# Reshaping an antibody Fv against a type 1 fimbrial protein

Our target is a type 1 fimbrial protein from Enterobacterales: MQLNKTLLAAMVSLGMVSAAQASSGKIDFEGEVVDSACSVEAGDLLQSINFGALSQSSLNGGGMSAPEDINIILKNCDTTTLKNATITFGGATGHGDTFGVSGVDNVGVLLQHGGTTIKPGESVDRALIPGDNTLSFQAMAMGDADGTLKPVGTGKFSGTADFKIDYN

Our starting antibody, numbered sequentially along each chain: VH: EVQLQQSGAELVRPGASVKLSCTASGFTITGQFMHWVKQRPEQGLEWIGRIYPSNGYTRYAPKFQDKATITADTSSNTAYLQLSSLTSEDTAVYYCTRMGLKDPYSEFYWGQGTTLTVSS VL: DIQMTQTTSSLSASLGDRVTISCRASQDIRRYLNWYQQKPDGTVKLLIYYASNLESGVPSRFSGSGSGTDYSLTISNLEQEDIATYFCQQQYGDYVTFGGGTKLEIK

In silico complex, binder last:
Amino acid sequence: MQLNKTLLAAMVSLGMVSAAQASSGKIDFEGEVVDSACSVEAGDLLQSINFGALSQSSLNGGGMSAPEDINIILKNCDTTTLKNATITFGGATGHGDTFGVSGVDNVGVLLQHGGTTIKPGESVDRALIPGDNTLSFQAMAMGDADGTLKPVGTGKFSGTADFKIDYN
Amino acid sequence: EVQLQQSGAELVRPGASVKLSCTASGFTITGQFMHWVKQRPEQGLEWIGRIYPSNGYTRYAPKFQDKATITADTSSNTAYLQLSSLTSEDTAVYYCTRMGLKDPYSEFYWGQGTTLTVSS
Amino acid sequence: DIQMTQTTSSLSASLGDRVTISCRASQDIRRYLNWYQQKPDGTVKLLIYYASNLESGVPSRFSGSGSGTDYSLTISNLEQEDIATYFCQQQYGDYVTFGGGTKLEIK
Repeated sequence: MQLNKTLLAAMVSLGMVSAAQASSGKIDFEGEVVDSACSVEAGDLLQSINFGALSQSSLNGGGMSAPEDINIILKNCDTTTLKNATITFGGATGHGDTFGVSGVDNVGVLLQHGGTTIKPGESVDRALIPGDNTLSFQAMAMGDADGTLKPVGTGKFSGTADFKIDYN
Repeated sequence: EVQLQQSGAELVRPGASVKLSCTASGFTITGQFMHWVKQRPEQGLEWIGRIYPSNGYTRYAPKFQDKATITADTSSNTAYLQLSSLTSEDTAVYYCTRMGLKDPYSEFYWGQGTTLTVSS
Repeated sequence: DIQMTQTTSSLSASLGDRVTISCRASQDIRRYLNWYQQKPDGTVKLLIYYASNLESGVPSRFSGSGSGTDYSLTISNLEQEDIATYFCQQQYGDYVTFGGGTKLEIK
């Protein structure tokens, strides 16, 4: 019975085929040239903050996470005519002064600059120096303080804040 | 100029209650936390708790949970510390403070302190 | 809760000396640590915030360092006005806590 010789050869050939003979990929180049006093560090235009795993009990009743840092670097600032930056934050409104998130009930993100809260839609003004200017902010996950009737849910949450920088 | 002006010294009897005040000028107390700190004679600083005046939320250190009540009046720009069921252990200087965070525009201010004496 | 320990409760030094005051946290506080000076009259003043940032108006002879659980305050070229008690304080946890303080005296 000679049916197995061809079958064995096919199985051995399939086992010996290398799939890694060649690899190819793409590198995309994107950017924007703007007429403004400063440029923004490219990595700072799209940032991601991960609060990790937060216990429900630590947030219930208006508890807060530890702070997570947000830095926006204004690079190569030319202060000859424009001497100030105004940074405006937008996003969904959460409970109280927080930015809203989805996926978990009764939690929001409190955004602060120097210990002062920035609400959704609010702005921060800063005088610029020539060269690089770093704008620092802190974000904390915060449970709804409105009583025992609003316990923080469980699960994954996410939210987005956007910012706009105007020079003057 | 920024100031935290605290109310004057208090002399009270055991078992009474007292309400201490802290009025801010040069900034509004809304939009940040106001804190209270206790210091007994020749002892360290103890954090009592904080208030977020915009919504009235408070957080207390466990040992002060049943002793202290922190409130705020945004219209008078004033934070308050009420202490109940006073004992000699409550004899201390009490500070109000605004605490900043990380960054060069952090703003930290301390009141001058209020001396509370509880004597029988 | 995060406990802050200053093992040295008092320290004597001479004018012009360099002194270092240590502070240890019971867990990583990611540099959210401040240093305060309390003068004998009871006034409290921030010296250092976020472990190493010098507060405006504070002399440059003060410096802070550290990360994780171990932090220190250094005073170079000690002056008479530096007679005070020095406290560390953390802002990483939900509860704020202070170290026990280190009283500095000039001999």

Every structure and binding effect we discuss is predicted by computation rather than measured.

## Light-chain Y92R

With light-chain Y92R, modelled binding moves sharply downward from the starting design, our first incumbent. The tyrosine, in CDR-L3, rests against target A66 and P67, whereas the arginine variant cannot be placed reliably. That small nonpolar patch probably suits a flat ring better than a flexible, charged side chain.

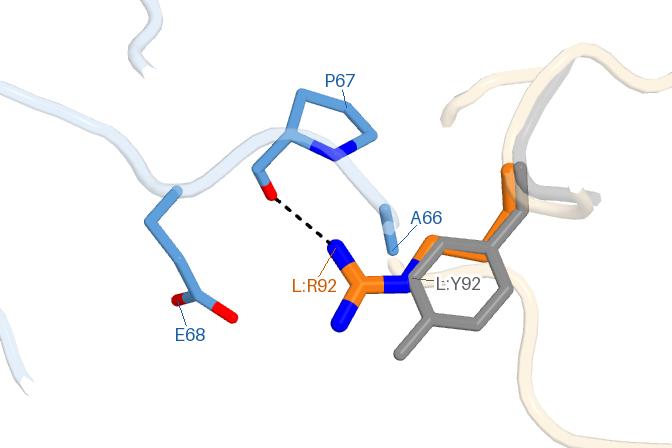
Light-chain Y92R beside target A66, P67 and E68, with the old side chain gray, the new one orange and target residues blue. Each close-up shows one of several predicted models, with close polar atoms joined by dashes; the text counts only contacts that most of the models share.

## Heavy-chain E107M

Predicted affinity following heavy-chain E107M turns out far lower. This CDR-H3 glutamate only grazes target G114, yet with methionine no trustworthy pose emerges. The contacts don't explain it, though the glutamate might support the loop's shape.

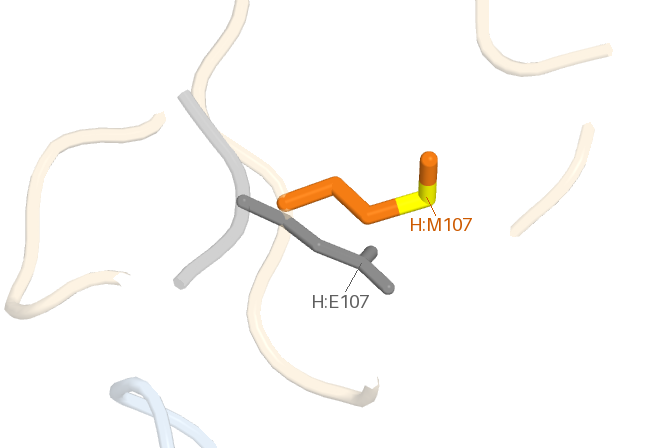
Heavy-chain E107M overlaid on the incumbent's pose, with no target residue near enough to draw.

## Heavy-chain N55Q

Next comes heavy-chain N55Q, and the computed outcome is an improvement. In CDR-H2, asparagine just brushes target A145. Glutamine, one carbon longer, lies against target G96 and hydrogen-bonds to D97, so reach is the likely advantage. Heavy-chain R50 and R59 also gain hydrogen bonds to the target backbone at G62 and N60, respectively. This variant becomes the incumbent.

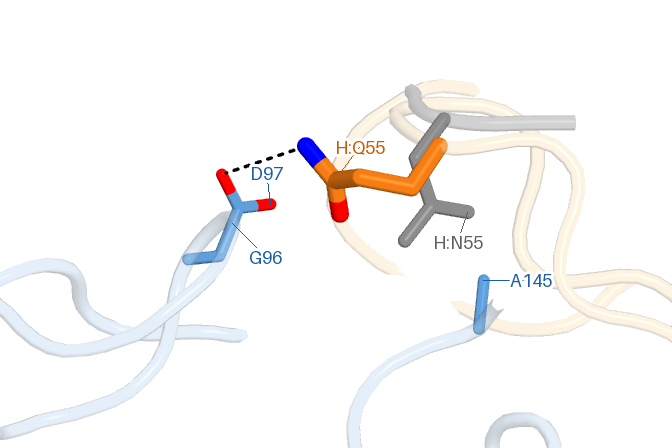
Heavy-chain N55Q with target G96, D97 and A145.

## Heavy-chain Y52H/Y57D/Y105K

The binder with heavy-chain Y52H/Y57D/Y105K is expected to bind much less avidly than the incumbent. Consider what these tyrosines do. Heavy-chain Y52 hydrogen-bonds to target D97 and T117, Y57 covers target G62, H95, M142 and A145, and Y105 leans on target H113 and R126. Their replacements yield no dependable complex, and we cannot apportion the blame.

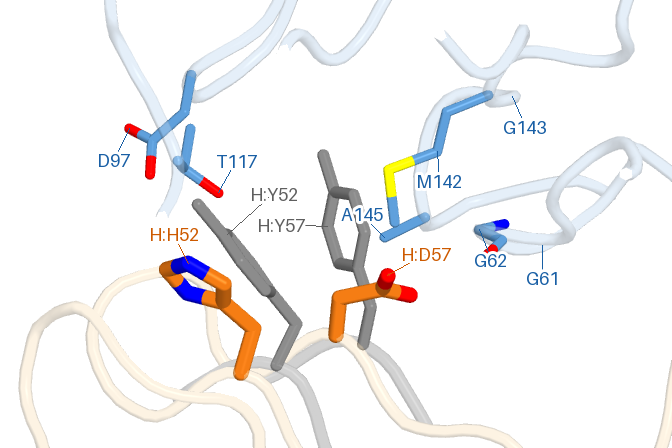
Heavy-chain Y52H/Y57D overlaid on the incumbent's pose, near target G62, D97, T117, M142 and A145.

## Heavy-chain L101E/K102Y/S106I

Heavy-chain L101E/K102Y/S106I is predicted to leave the binder far less able to bind. In the incumbent's CDR-H3, L101 contacts target G115 and Q138, K102 forms a salt bridge with target D69, and S106 skims target G114. The variant's position is uncertain. Putting a charge in place of a packed leucine could be costly, but no swap is tested separately.

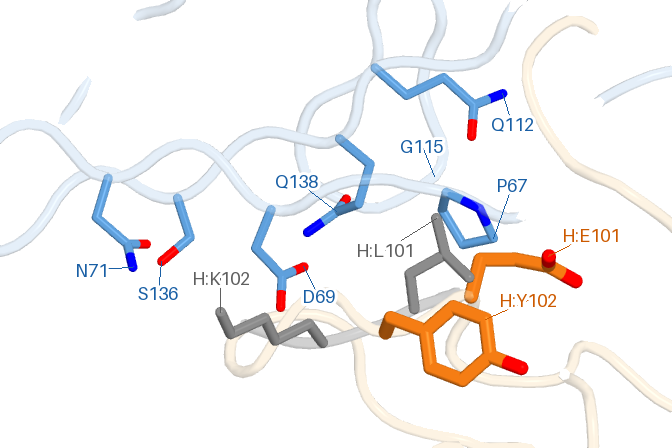
Heavy-chain L101E/K102Y among target P67, D69, G115 and Q138.

## Heavy-chain F33Y

After heavy-chain F33Y, modelled binding falls steeply. This CDR-H1 phenylalanine nestles against target M64, L110 and M142, a thoroughly hydrophobic group. Tyrosine adds only a hydroxyl, yet no convincing pose remains. Presumably the site lacks either room for that hydroxyl or a partner to repay its loss of water.

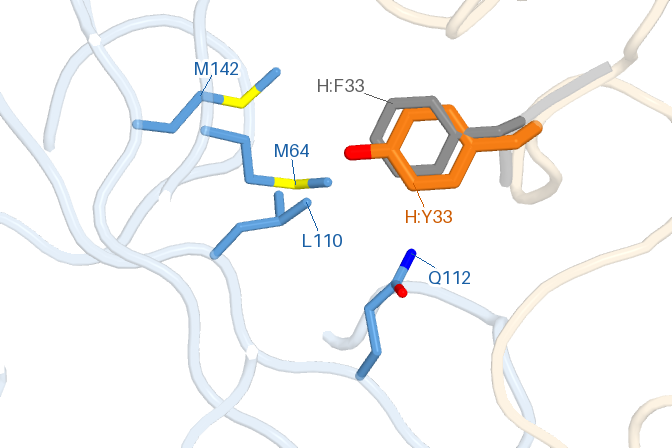
Heavy-chain F33Y overlaid on the incumbent's pose, with target M64, L110, Q112 and M142.

## Heavy-chain G31N/R98S/L101F

Computed affinity with heavy-chain G31N/R98S/L101F comes out higher, and we have a new incumbent. N31 keeps the glycine's backbone hydrogen bonds to target T117, while S98 gives up the arginine's bond to target T116. F101 retains the leucine's contact with target Q138, extends to P67 and M140, and bonds backbone to backbone with G115.

Nearby, heavy-chain K102 loses its salt bridge to target D69, and heavy-chain D103 gains one to target R126. The ring's broader packing is a plausible source of the gain, but credit belongs to the whole set.

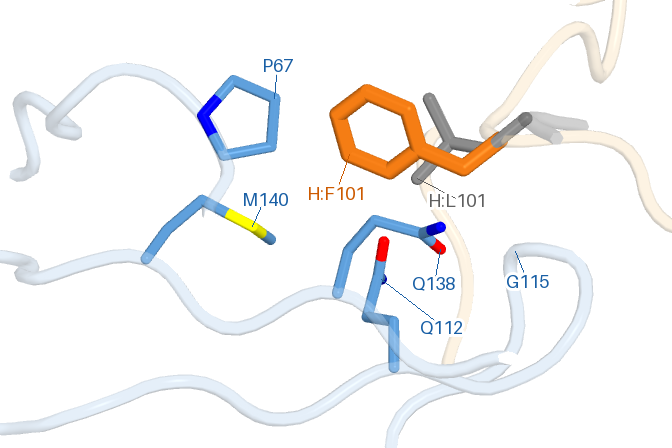
Heavy-chain L101F with target P67, Q112, G115, Q138 and M140.

## Heavy-chain Y105V and light-chain Y32D

We now pair heavy-chain Y105V with light-chain Y32D, and the predicted result is a large decline. The heavy-chain tyrosine lies along target R126. The light-chain one, in CDR-L1, covers target P67 and hydrogen-bonds to D69. Without them, the model settles on no credible arrangement. Lost ring surface may matter, as may an aspartate facing the target's acidic E68 and D69.

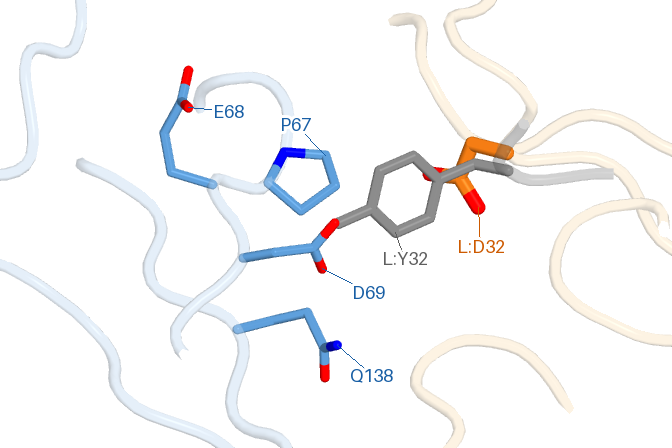
Light-chain Y32D overlaid on the incumbent's pose, beside target P67, E68, D69 and Q138.

## Heavy-chain N31R/Y57S

With heavy-chain N31R/Y57S, the model says the antibody should bind more avidly than the incumbent. R31 preserves the backbone bonds to target T117, adds a hydrogen bond to that residue's backbone, and reaches target E122 for a salt bridge, despite lying against the like-charged K119. S57 sheds the tyrosine's contacts with target H95 and M142 but keeps A145.

Arginine's new interactions look like the explanation, although the swaps are not separated. We carry both forward.

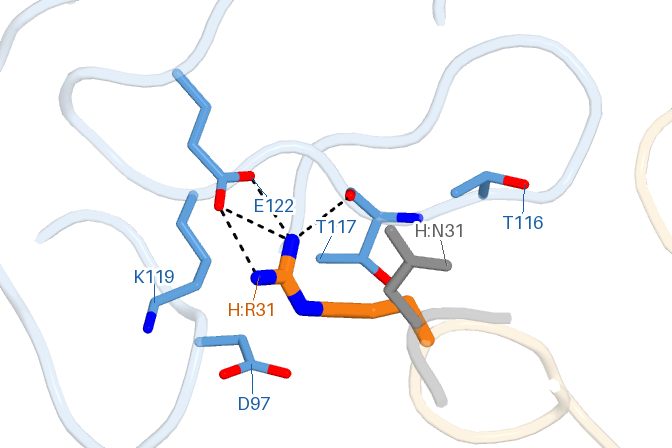
Heavy-chain N31R with target D97, T116, T117, K119 and E122.

## Light-chain Y32N

Light-chain Y32N is predicted to leave the binder less able to hold the target. Tyrosine packs against target P67 and Q138 and hydrogen-bonds to D69, while asparagine scarcely reaches P67. Heavy-chain R50 and R59 lose bonds to the target backbone too. This lone swap suggests that a short polar group cannot stand in for the tyrosine.

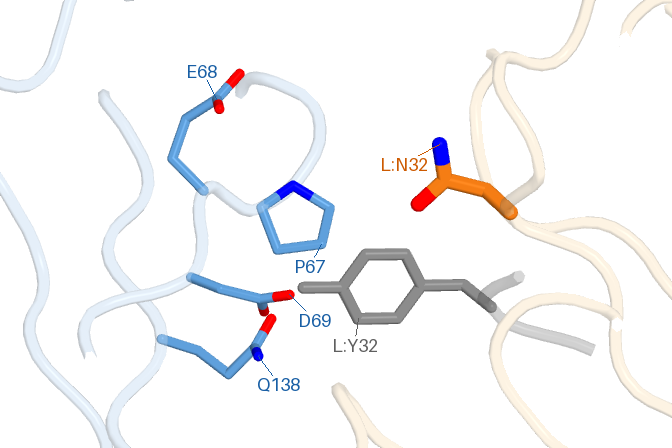
Light-chain Y32N with target P67, E68, D69 and Q138.

## Heavy-chain R31F/R50N

Modelled binding after heavy-chain R31F/R50N drops far below the incumbent's. F31 keeps the backbone bonds to target T117 and touches D97 and K119, but cannot make the salt bridge to E122. N50 loses the arginine's bond to the backbone of target G62, and heavy-chain R59 lets go of target S58 and G61. New ring packing apparently cannot offset these polar losses.

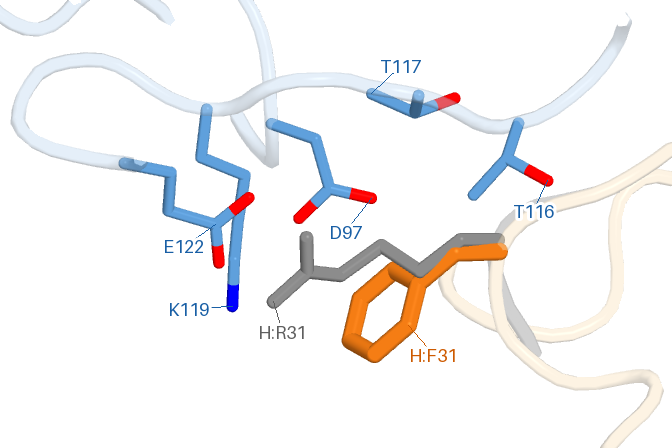
Heavy-chain R31F with target D97, T116, T117, K119 and E122.

## Heavy-chain Y52W

Predicted affinity following heavy-chain Y52W is much lower. Tryptophan still touches target D97 and adds hydrophobic contact with L110 and M142, but the tyrosine's hydrogen bonds to D97 and T117 disappear. Heavy-chain Q55 also loses its bond to the target's D97 backbone. A well-placed hydroxyl seems worth more here than a larger ring.

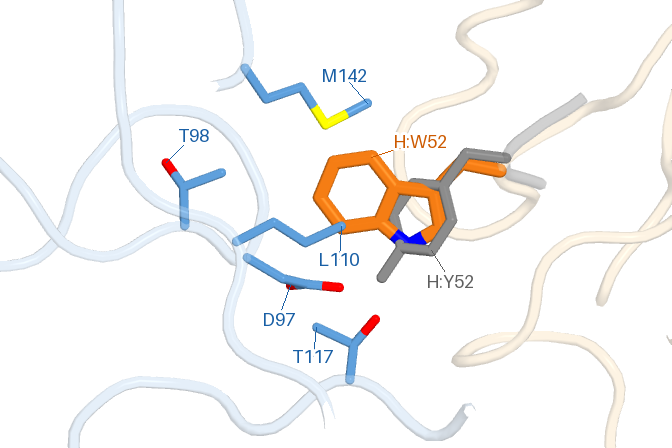
Heavy-chain Y52W among target D97, T98, L110, T117 and M142.

## Heavy-chain S57E/F108L and light-chain Y32H

Heavy-chain S57E/F108L comes with light-chain Y32H, and the computed outcome is a severe decline. In the incumbent, heavy-chain S57 touches target A145, heavy-chain F108 lies on target G115, and light-chain Y32 spans target P67, D69 and Q138. The variant has no well-defined pose. Shrinking the rings or adding a charge could each contribute.

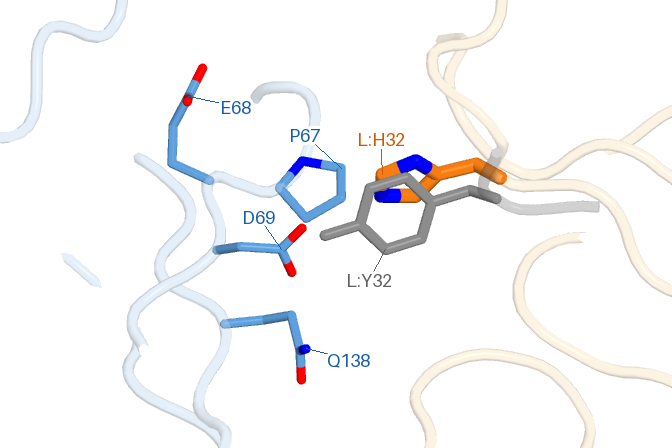
Light-chain Y32H overlaid on the incumbent's pose, near target P67, E68, D69 and Q138.

## Heavy-chain Q32D/S106T

The binder carrying heavy-chain Q32D/S106T is expected to bind less avidly. Where glutamine hardly meets target G115 and T116, aspartate hydrogen-bonds to T116. Threonine touches target G114 just as serine does. Meanwhile, heavy-chain R31 loses its added bond to the target's T117 backbone. That exchange doesn't clearly explain the decline, but it reminds us to check the neighbours of any new contact.

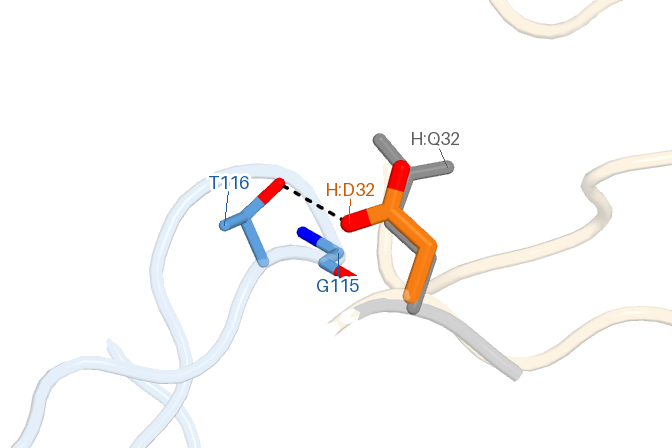
Heavy-chain Q32D beside target G115 and T116.

## Heavy-chain F101V and light-chain R30M/Y32F

Heavy-chain F101V with light-chain R30M/Y32F should, by prediction, leave the antibody much less able to bind. Heavy-chain V101 still meets target P67, Q138 and M140, but the backbone bond to G115 is gone. Light-chain M30 forfeits the salt bridge to target E68, and light-chain F32 keeps P67 while losing the hydrogen bond to D69. Heavy-chain D103 also parts from target R126. These polar losses probably add up.

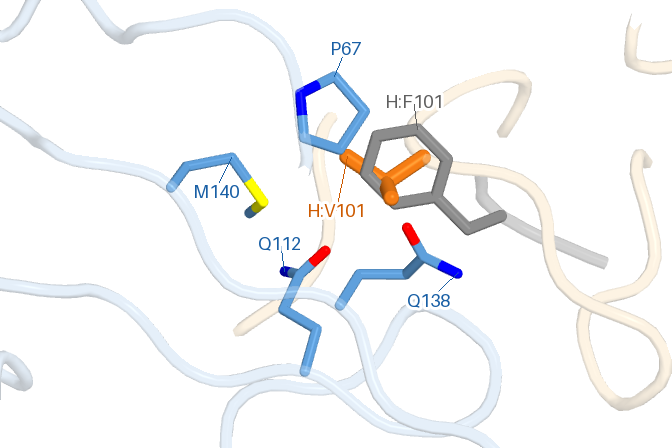
Heavy-chain F101V with target P67, Q112, Q138 and M140.

## Heavy-chain R31Y/F33M and light-chain Y32F

With heavy-chain R31Y/F33M and light-chain Y32F, modelled binding moves downward. Heavy-chain Y31 hydrogen-bonds to target K119 but gives up the salt bridge to E122. Heavy-chain M33 keeps target M64 while losing L110 and Q112. Light-chain F32 packs well but has no hydroxyl for target D69. Each swap surrenders something, and we cannot tell which matters most.

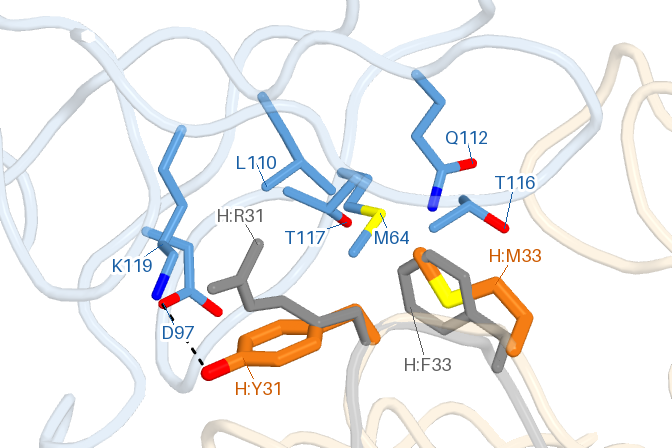
Heavy-chain R31Y/F33M with target M64, D97, L110, Q112, T117 and K119.

## Light-chain Y50D

Computed affinity following light-chain Y50D turns out essentially unchanged, so the incumbent stays. This CDR-L2 tyrosine hydrogen-bonds to target D69, whereas aspartate makes no lasting contact. Light-chain Y32 also slips off target Q138. The bond from light-chain Y50 appears dispensable, perhaps because light-chain Y32 still engages D69.

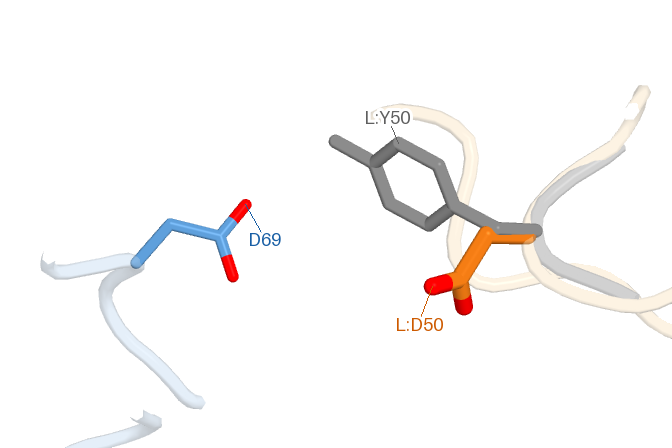
Light-chain Y50D beside target D69.

## What this target wants from a binder

Our best design carries heavy-chain G31R/N55Q/Y57S/R98S/L101F and the original light chain. It has a confidently modelled interface and is predicted to bind far better than the start.

Its sequence: VH: EVQLQQSGAELVRPGASVKLSCTASGFTITRQFMHWVKQRPEQGLEWIGRIYPSQGSTRYAPKFQDKATITADTSSNTAYLQLSSLTSEDTAVYYCTSMGFKDPYSEFYWGQGTTLTVSS VL: DIQMTQTTSSLSASLGDRVTISCRASQDIRRYLNWYQQKPDGTVKLLIYYASNLESGVPSRFSGSGSGTDYSLTISNLEQEDIATYFCQQQYGDYVTFGGGTKLEIK

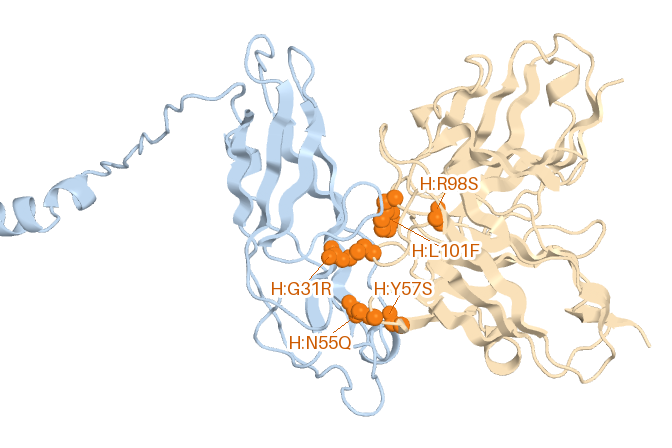
The final complex, with the target pale blue, the binder pale orange and side chains that differ from the start as orange spheres.

The predictions favor aromatic rings matched to their surroundings. Heavy-chain F33 offers a purely nonpolar ring to target M64 and L110, while heavy-chain Y52 supplies a hydroxyl for target D97 and T117. On the light chain, Y92 covers target A66 and P67, and Y32 combines packing on P67 with a bond to D69. Single swaps support each of these choices.

They also favor polar side chains with reach, most clearly heavy-chain Q55 toward target G96 and D97. From combined swaps, we can more tentatively add heavy-chain R31 for target E122, heavy-chain F101 for target P67, Q138 and M140, and light-chain R30 for target E68. Heavy-chain R50 and R59 hold the backbone of the target's S58 to G62 stretch, and loosening that hold accompanies several predicted declines.

What the predictions advise against is a hydroxyl at heavy-chain 33, tryptophan at heavy-chain 52, a short polar residue at light-chain 32, arginine at light-chain 92 and methionine at heavy-chain 107. Light-chain 50 looks more forgiving. Above all, they discourage trading this interface's hydrogen bonds and salt bridges for hydrophobic surface alone.